# Reading a minibinder interface with TsaE, swap by swap

The target is TsaE from Bacillota, a protein involved in making the tRNA modification threonylcarbamoyladenosine.

Target sequence: MTERITNSPEETQELGASFAPLVASGGVIALFGGMGMGKTAFVRGLAAGLGLDAEVASPTFALVNDYGGRPPLVHFDMYRVTGWEDLYSTGFFDYLDAGAILAIEWSENIEAALPADAIRVYFSRLGESQRRIRWQAPARSV

Starting minibinder, 64 residues: SEREERIAALKRVKRAKPDELYAEFRRASQAVKGDPKFRKKVRYKYFLLMKEAHEDFERKKAAQ

Co-folded model of the target and the binder:
């Protein structure tokens, strides 16, 4: 398990950007952790690392944001997803099929549906500005 | 024929082991790329298989 402690949203964005090469041709980054743990900052950094000029915002009430790109970066908020039919209706399987880059907040709610090679990233709070971000070194990116 | 290849693709997904299911889904979806209706069938089968695998695991866990 690899760990980074970040001391600001900017450091969390930098970490997110460093994941871009791992999923540049498509893949799933599953984000775990409560509200305010830096998941959206991580996705903002990921978008920048992919070379996207996108207005990344928390999709708290929106289920999915498509930021474009080739393959597209698609940002899910699974907070309200409570079952397999809910998940299906989000278009998750459609985007997965299309080979998109999926960044999934609240992945706890859909963990059983994650492909085996999903990169799982765990956020926890250490202090006001400090976050602990853990991930398992990926076996392979596509 | 193309029809036979599409049916074979769906069968491969249906018979995949859990740890190979995603890879077989992606391979099958690519094989039927020119047929959006059949590609949707492959995608839906993958969804059902993932759901079934999870529900089966939960049933076995509950039977302990």
């Amino acid at each position: 398990m690899t760990e980074r402690i970040t001391n600001s949203p900017e450091e969390t964005q930098e970490l997110g950007a460093s994941f871009a090469p791992l999923v540049a041709s498509g893949g799933v980054i599953a984000l775990f952790g409560g509200m305010g743990m830096g998941k959206t900052a991580f996705v903002r950094g990921l978008a920048a690392g992919l070379g996207l000029d996108a207005e990344v915002a928390s999709p708290t009430f929106a289920l999915v944001n498509d930021y474009g790109g080739r393959p597209p970066l698609v940002h899910f908020d699974m907070y309200r997803v409570t079952g397999w039919e809910d998940l299906y209706s989000t278009g998750f399987f459609d985007y997965l099929d299309a080979g998109a880059i999926l960044a999934i907040e609240w992945s706890e709610n859909i963990e059983a549906a994650l492909p085996a090679d999903a990169i799982r990233v765990y956020f926890s709070r250490l202090g006001e500005s400090q976050r602990r971000i853990r991930w398992q070194a990926p076996a392979r990116s596509v | 024929s193309e029809r036979e290849e599409r049916i074979a693709a769906l069968k491969r997904v249906k018979r995949a082991k859990p740890d190979e299911l995603y890879a077989e889904f992606r391979r099958a979806s690519q094989a039927v790329k020119g047929d959006p209706k059949f590609r949707k069938k492959v995608r839906y089968k993958y969804f059902l298989l993932m759901k079934e695998a999870h529900e089966d695991f939960e049933r076995k866990k509950a039977a302990q």

The site on TsaE includes a helical stretch where the aromatic W84, Y88 and F93 lie among the acidic E85, D94 and D97. Beside it, target A112 and A113 lead into a loop running from L114 to D117. The binder meets this surface with two helices.

All the structures and binding effects described here are computed, and none is measured. Each variant makes one swap in the binder and is compared with the parent, the best design so far.

## Variant 1: M50→E

Problem: What happens when M50, in binder helix 2, becomes glutamate?

Solution: The variant ranks far lower. Methionine lies against target W84 and A113, whereas glutamate keeps only A113. Elsewhere, binder R39 loses its hold on target D97, though binder S29 and K40 gain packing. A charged group is probably a poor match for this nonpolar patch.

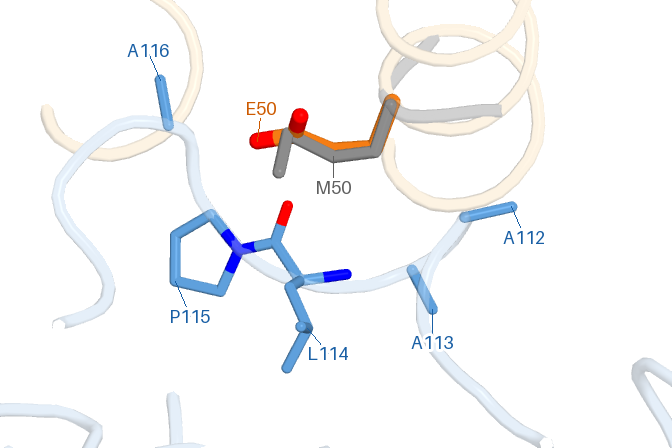
M50→E near target A112 to A116, with the old binder laid onto the new pose, the old side chain gray, the new one orange and target residues blue. In every panel, a dashed line is a polar contact in that particular model; some don't hold up in repeat predictions, and the text doesn't count them.

## Variant 2: F25→R

Problem: Can arginine stand in for F25 in helix 1?

Solution: The predicted effect is strongly negative. Phenylalanine rests against target D97, so a positive charge might seem attractive, but the arginine variant cannot be placed reliably on the target. The ring may supply a shape, or support for the binder's fold, that a flexible charged chain lacks.

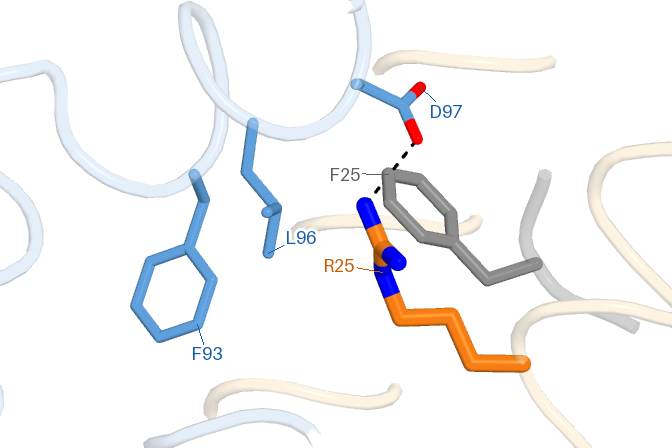
F25→R with target F93, L96 and D97.

## Variant 3: H54→F

Problem: How does phenylalanine fare in place of H54 in helix 2?

Solution: It is computed to be highly unfavorable. Histidine touches target W84 and A112, while the variant has no dependable pose from which to read contacts. Perhaps the position suits a compact polar ring more than a larger, wholly nonpolar one.

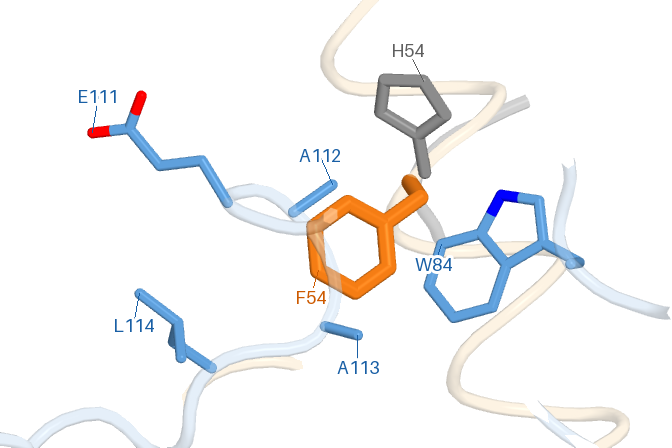
H54→F laid onto the parent's pose, with target W84 and E111 to L114.

## Variant 4: K40→A

Problem: What follows from trimming K40, in helix 2, to alanine?

Solution: The design ranks much lower. Lysine only grazes target Y88, yet with alanine the binder's placement becomes uncertain. So faint a contact does not explain so large a drop.

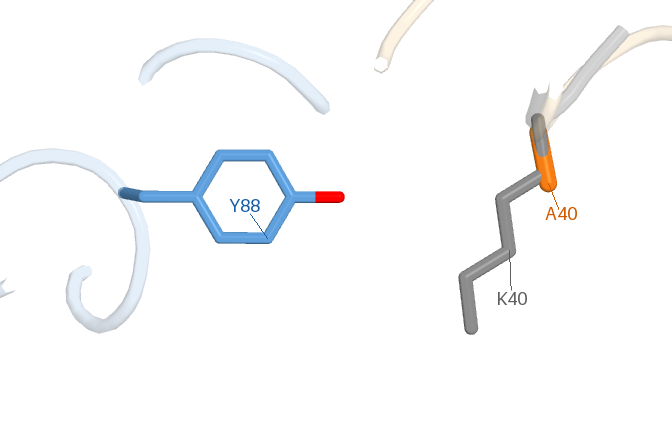
K40→A beside target Y88.

## Variant 5: R39→A

Problem: And if its neighbor R39 is trimmed to alanine instead?

Solution: This swap is computed to be very unfavorable. Arginine packs against target D97, forms a salt bridge with its side chain and hydrogen-bonds to its backbone. Alanine makes no lasting target contact, which suggests that this polar attachment matters.

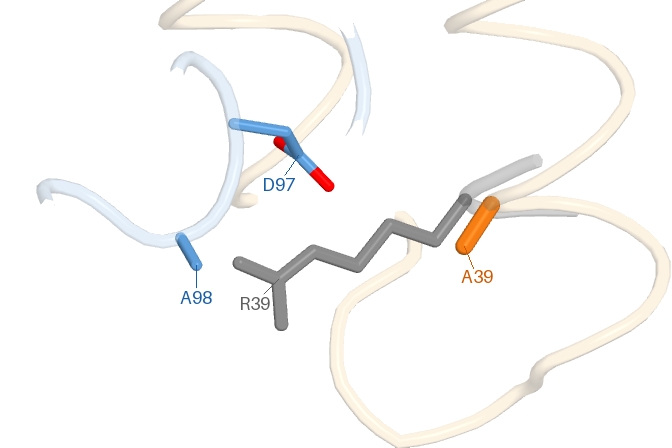
R39→A with target D97 and A98.

## Variant 6: K14→F

Problem: What does exchanging K14 for phenylalanine in helix 1 do?

Solution: The predicted effect is positive, and this variant becomes the parent. Neither side chain touches the target consistently, and binder R39 loses its packing against target D97 while keeping its polar bonds. The contacts leave the gain unexplained, though an effect within the binder is possible.

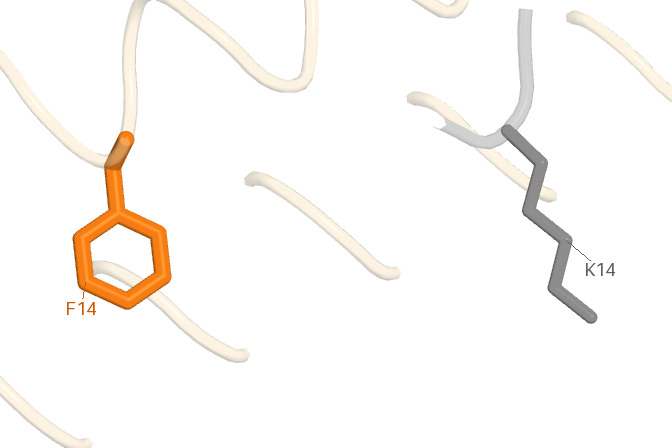
K14→F with the old binder laid onto the new pose and no target residue near enough to draw.

## Variant 7: F47→W

Problem: How does the design respond when F47, in helix 2, grows to tryptophan?

Solution: It ranks lower. Phenylalanine sits among target W84, Y88 and F93. Tryptophan keeps these partners and adds packing against E85 and a hydrogen bond to the W84 backbone, while binder K51 loses its salt bridge to E85. The double ring may fit the aromatic cluster less comfortably despite its added contacts.

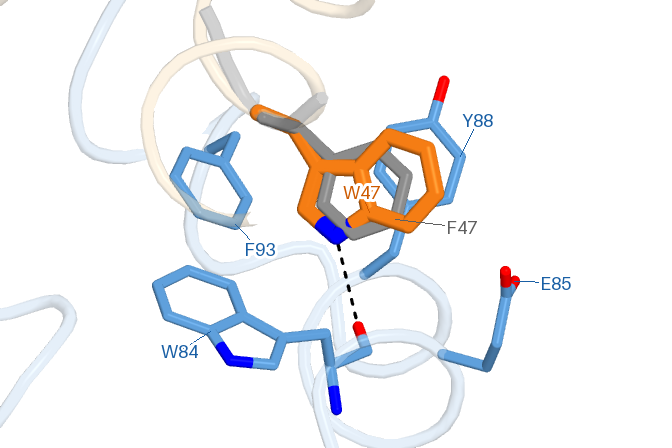
F47→W among target W84, E85, Y88 and F93.

## Variant 8: R39→F

Problem: What if position 39 carries phenylalanine instead of arginine?

Solution: The predicted effect is negative, and large. Phenylalanine can supply neither arginine's salt bridge to target D97 nor its backbone hydrogen bond, and no trustworthy pose emerges. Bulk alone appears to be no substitute for polar chemistry.

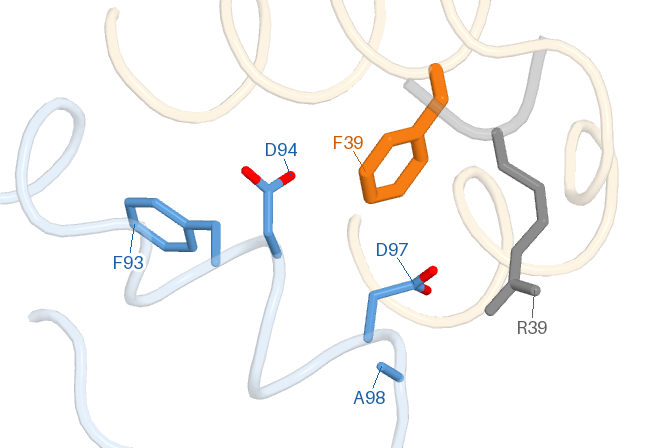
R39→F with target F93, D94, D97 and A98.

## Variant 9: R39→H

Problem: How does histidine compare with arginine at the same position?

Solution: The variant ranks lower, though the drop is milder than with alanine or phenylalanine. Histidine touches target D97 and hydrogen-bonds to it, but lacks arginine's salt bridge and backbone bond. New contacts from binder Y22, S29 and R43 do not make up the difference. A hydrogen bond seems to do part of the job of a long, positive side chain.

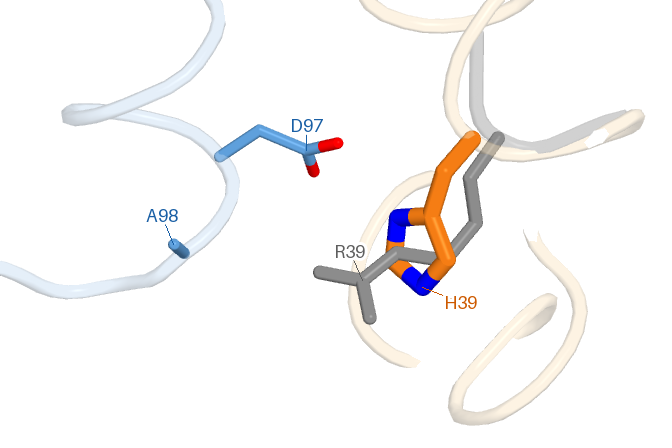
R39→H beside target D97 and A98.

## Variant 10: P18→I

Problem: What comes of replacing P18, in helix 1, with isoleucine?

Solution: The swap is computed to be strongly favorable, and it joins F14 in the new parent. Proline has no persistent target contact, and isoleucine merely brushes target A112 and L114.

The larger changes lie nearby. Binder F14 now packs against target A112, and binder R15 and Y22 hydrogen-bond to the backbones of A112 and A113, respectively. Meanwhile, binder F25, Y46 and M50 lose their respective contacts with target L96, F93 and A113. Proline restricts the backbone and lacks an amide hydrogen, so replacing it may let helix 1 settle against this edge of the site.

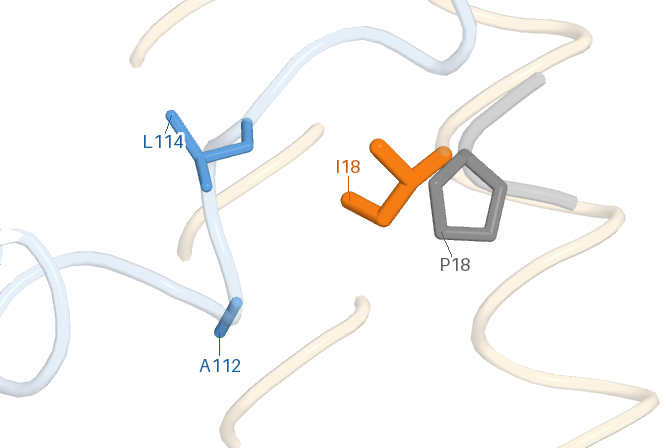
P18→I with target A112 and L114.

## Variant 11: K51→R

Problem: Does it matter whether position 51, in helix 2, holds lysine or arginine?

Solution: The two rank about equally, so the parent stays. Each lies against target W84 and forms a salt bridge with E85. Both offer a hydrocarbon stem and a positive tip, which plausibly makes them interchangeable here.

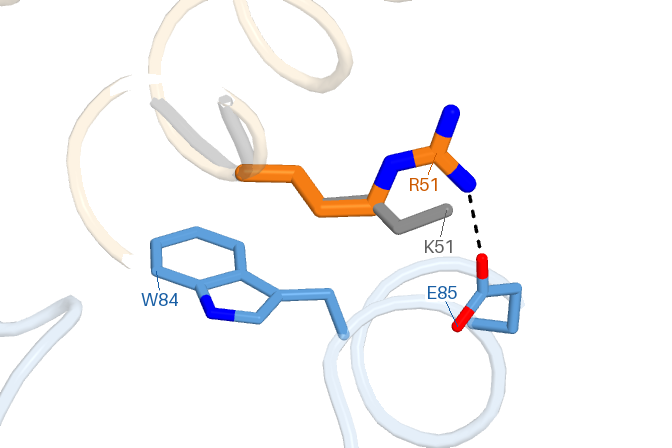
K51→R beside target W84 and E85.

## Variant 12: S29→Y

Problem: What happens when the small S29 in helix 1 becomes tyrosine?

Solution: This variant ranks far below the parent. Serine hydrogen-bonds to target D97, whereas tyrosine leaves the complex without a reliable arrangement. Both carry a hydroxyl, but tyrosine holds it much farther out, on a ring that probably crowds the space.

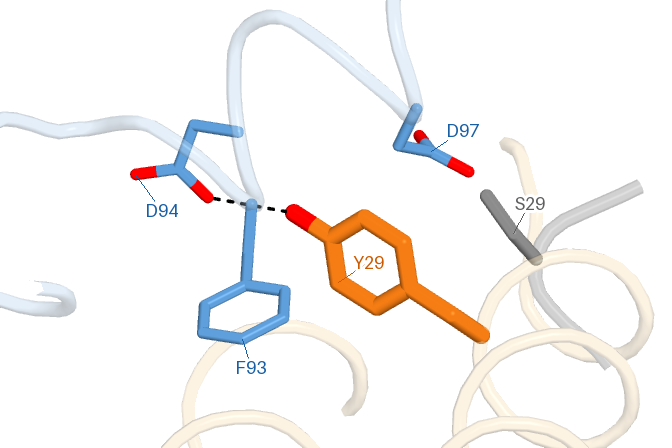
S29→Y with target F93, D94 and D97.

## Variant 13: K51→S

Problem: What if K51 becomes a short, uncharged serine?

Solution: The predicted effect is roughly neutral, and lysine is retained. Serine still touches target W84, but the salt bridge to E85 is gone. That bridge apparently adds little, as often happens when water competes for surface charges.

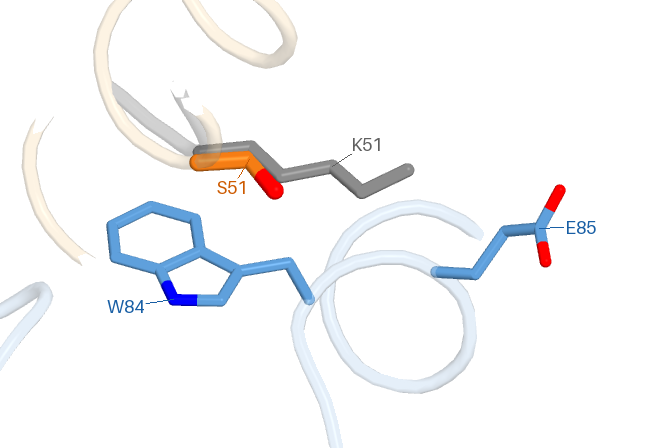
K51→S with target W84 and E85.

## Variant 14: F47→Y

Problem: How does adding a hydroxyl to F47, making tyrosine, affect the design?

Solution: The ranking is essentially unchanged, and the parent keeps phenylalanine. Both rings contact target W84, E85, Y88 and F93, although the variant loses the bridge from binder K51 to E85. Set beside tryptophan, this suggests that a single ring suits the cluster.

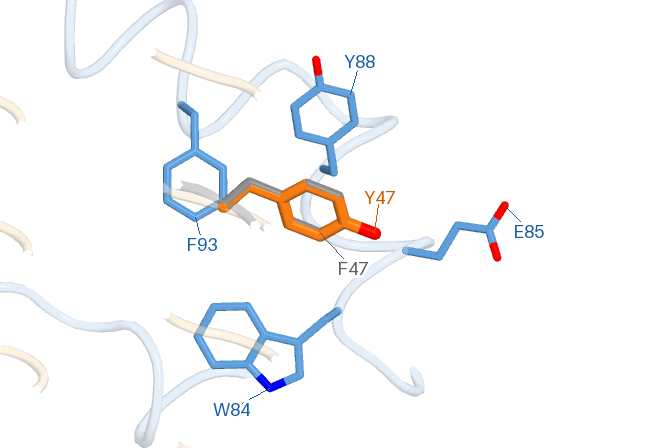
F47→Y among target W84, E85, Y88 and F93.

## Variant 15: Y44→M

Problem: Can methionine take the place of Y44 in helix 2?

Solution: The swap is computed to be about neutral and is not carried forward. Methionine leans on target Y88 as tyrosine does. Nonpolar surface seems sufficient here, with or without a ring.

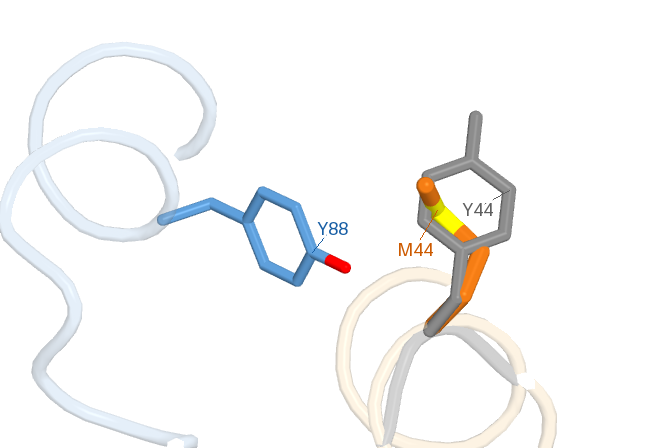
Y44→M beside target Y88.

## Variant 16: H54→M

Problem: How does methionine fare in place of H54?

Solution: Its predicted effect is negative. Methionine preserves the packing against target W84 and A112 but loses the hydrogen bond that histidine makes to W84 in this parent. Together with the phenylalanine result, this hints that histidine's polarity matters as well as its shape.

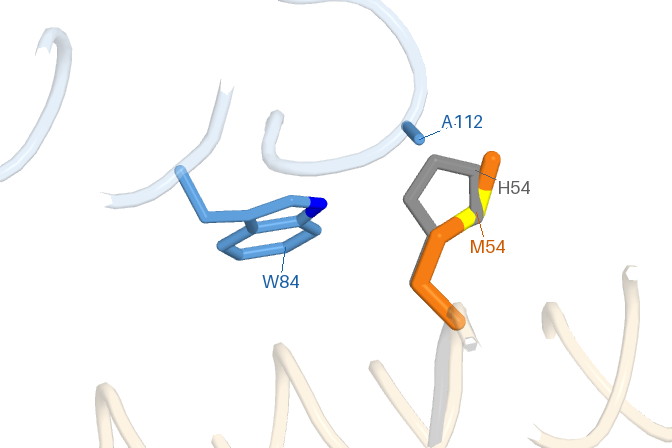
H54→M with target W84 and A112.

## Variant 17: R15→D

Problem: What does reversing the charge of R15 in helix 1, with aspartate, do?

Solution: The variant ranks about level with the parent, which is kept. Arginine hydrogen-bonds to the backbones of target A112 and L114 but lies near the positive target R120. Aspartate makes no sustained target contact. Losing the bonds and relieving the repulsion may roughly cancel.

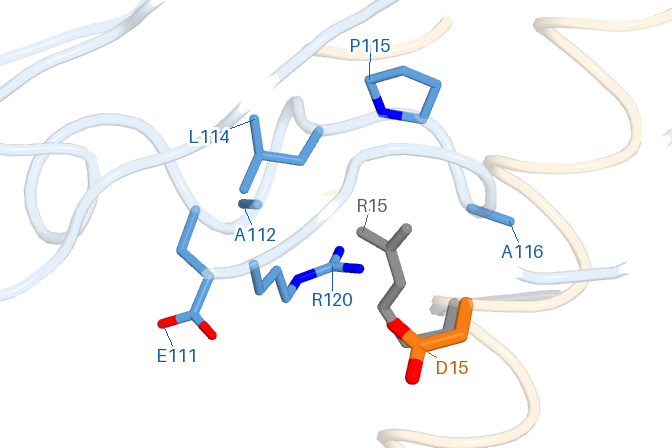
R15→D with target E111, A112, L114, P115, A116 and R120.

## The resulting design and what TsaE asks of a binder

The best design carries K14→F and P18→I. It ranks far higher than the start, and its interface is predicted with confidence.

Final sequence: SEREERIAALKRVFRAKIDELYAEFRRASQAVKGDPKFRKKVRYKYFLLMKEAHEDFERKKAAQ

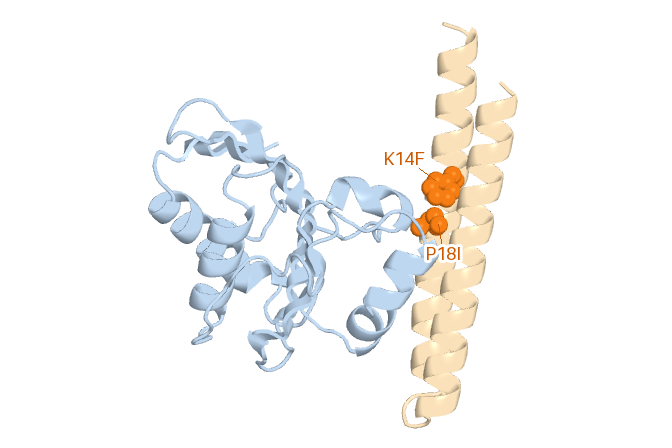
The final complex, with the target pale blue, the binder pale orange and the side chains changed by K14→F and P18→I as orange spheres.

The predictions favor a binder that surrounds target D97 with an arginine at 39, a small hydrogen-bonding serine at 29 and a phenylalanine at 25. Binder R43 also forms salt bridges with target D94 and D97, though no swap tests it. Against target W84, Y88 and F93, they favor a single aromatic ring at 47, nonpolar methionine at 50 and histidine at 54. Near target A112 to L114, they favor phenylalanine at 14 and isoleucine over proline at 18, possibly through indirect effects on helix 1.

Binder positions 15, 44 and 51 tolerate the alternatives tried. The predictions argue against an acid at 50, arginine at 25, tyrosine's bulk at 29, tryptophan at 47 and nonpolar replacements at 54. They also argue against giving up R39 or cutting K40 to alanine, however light that lysine's contact appears.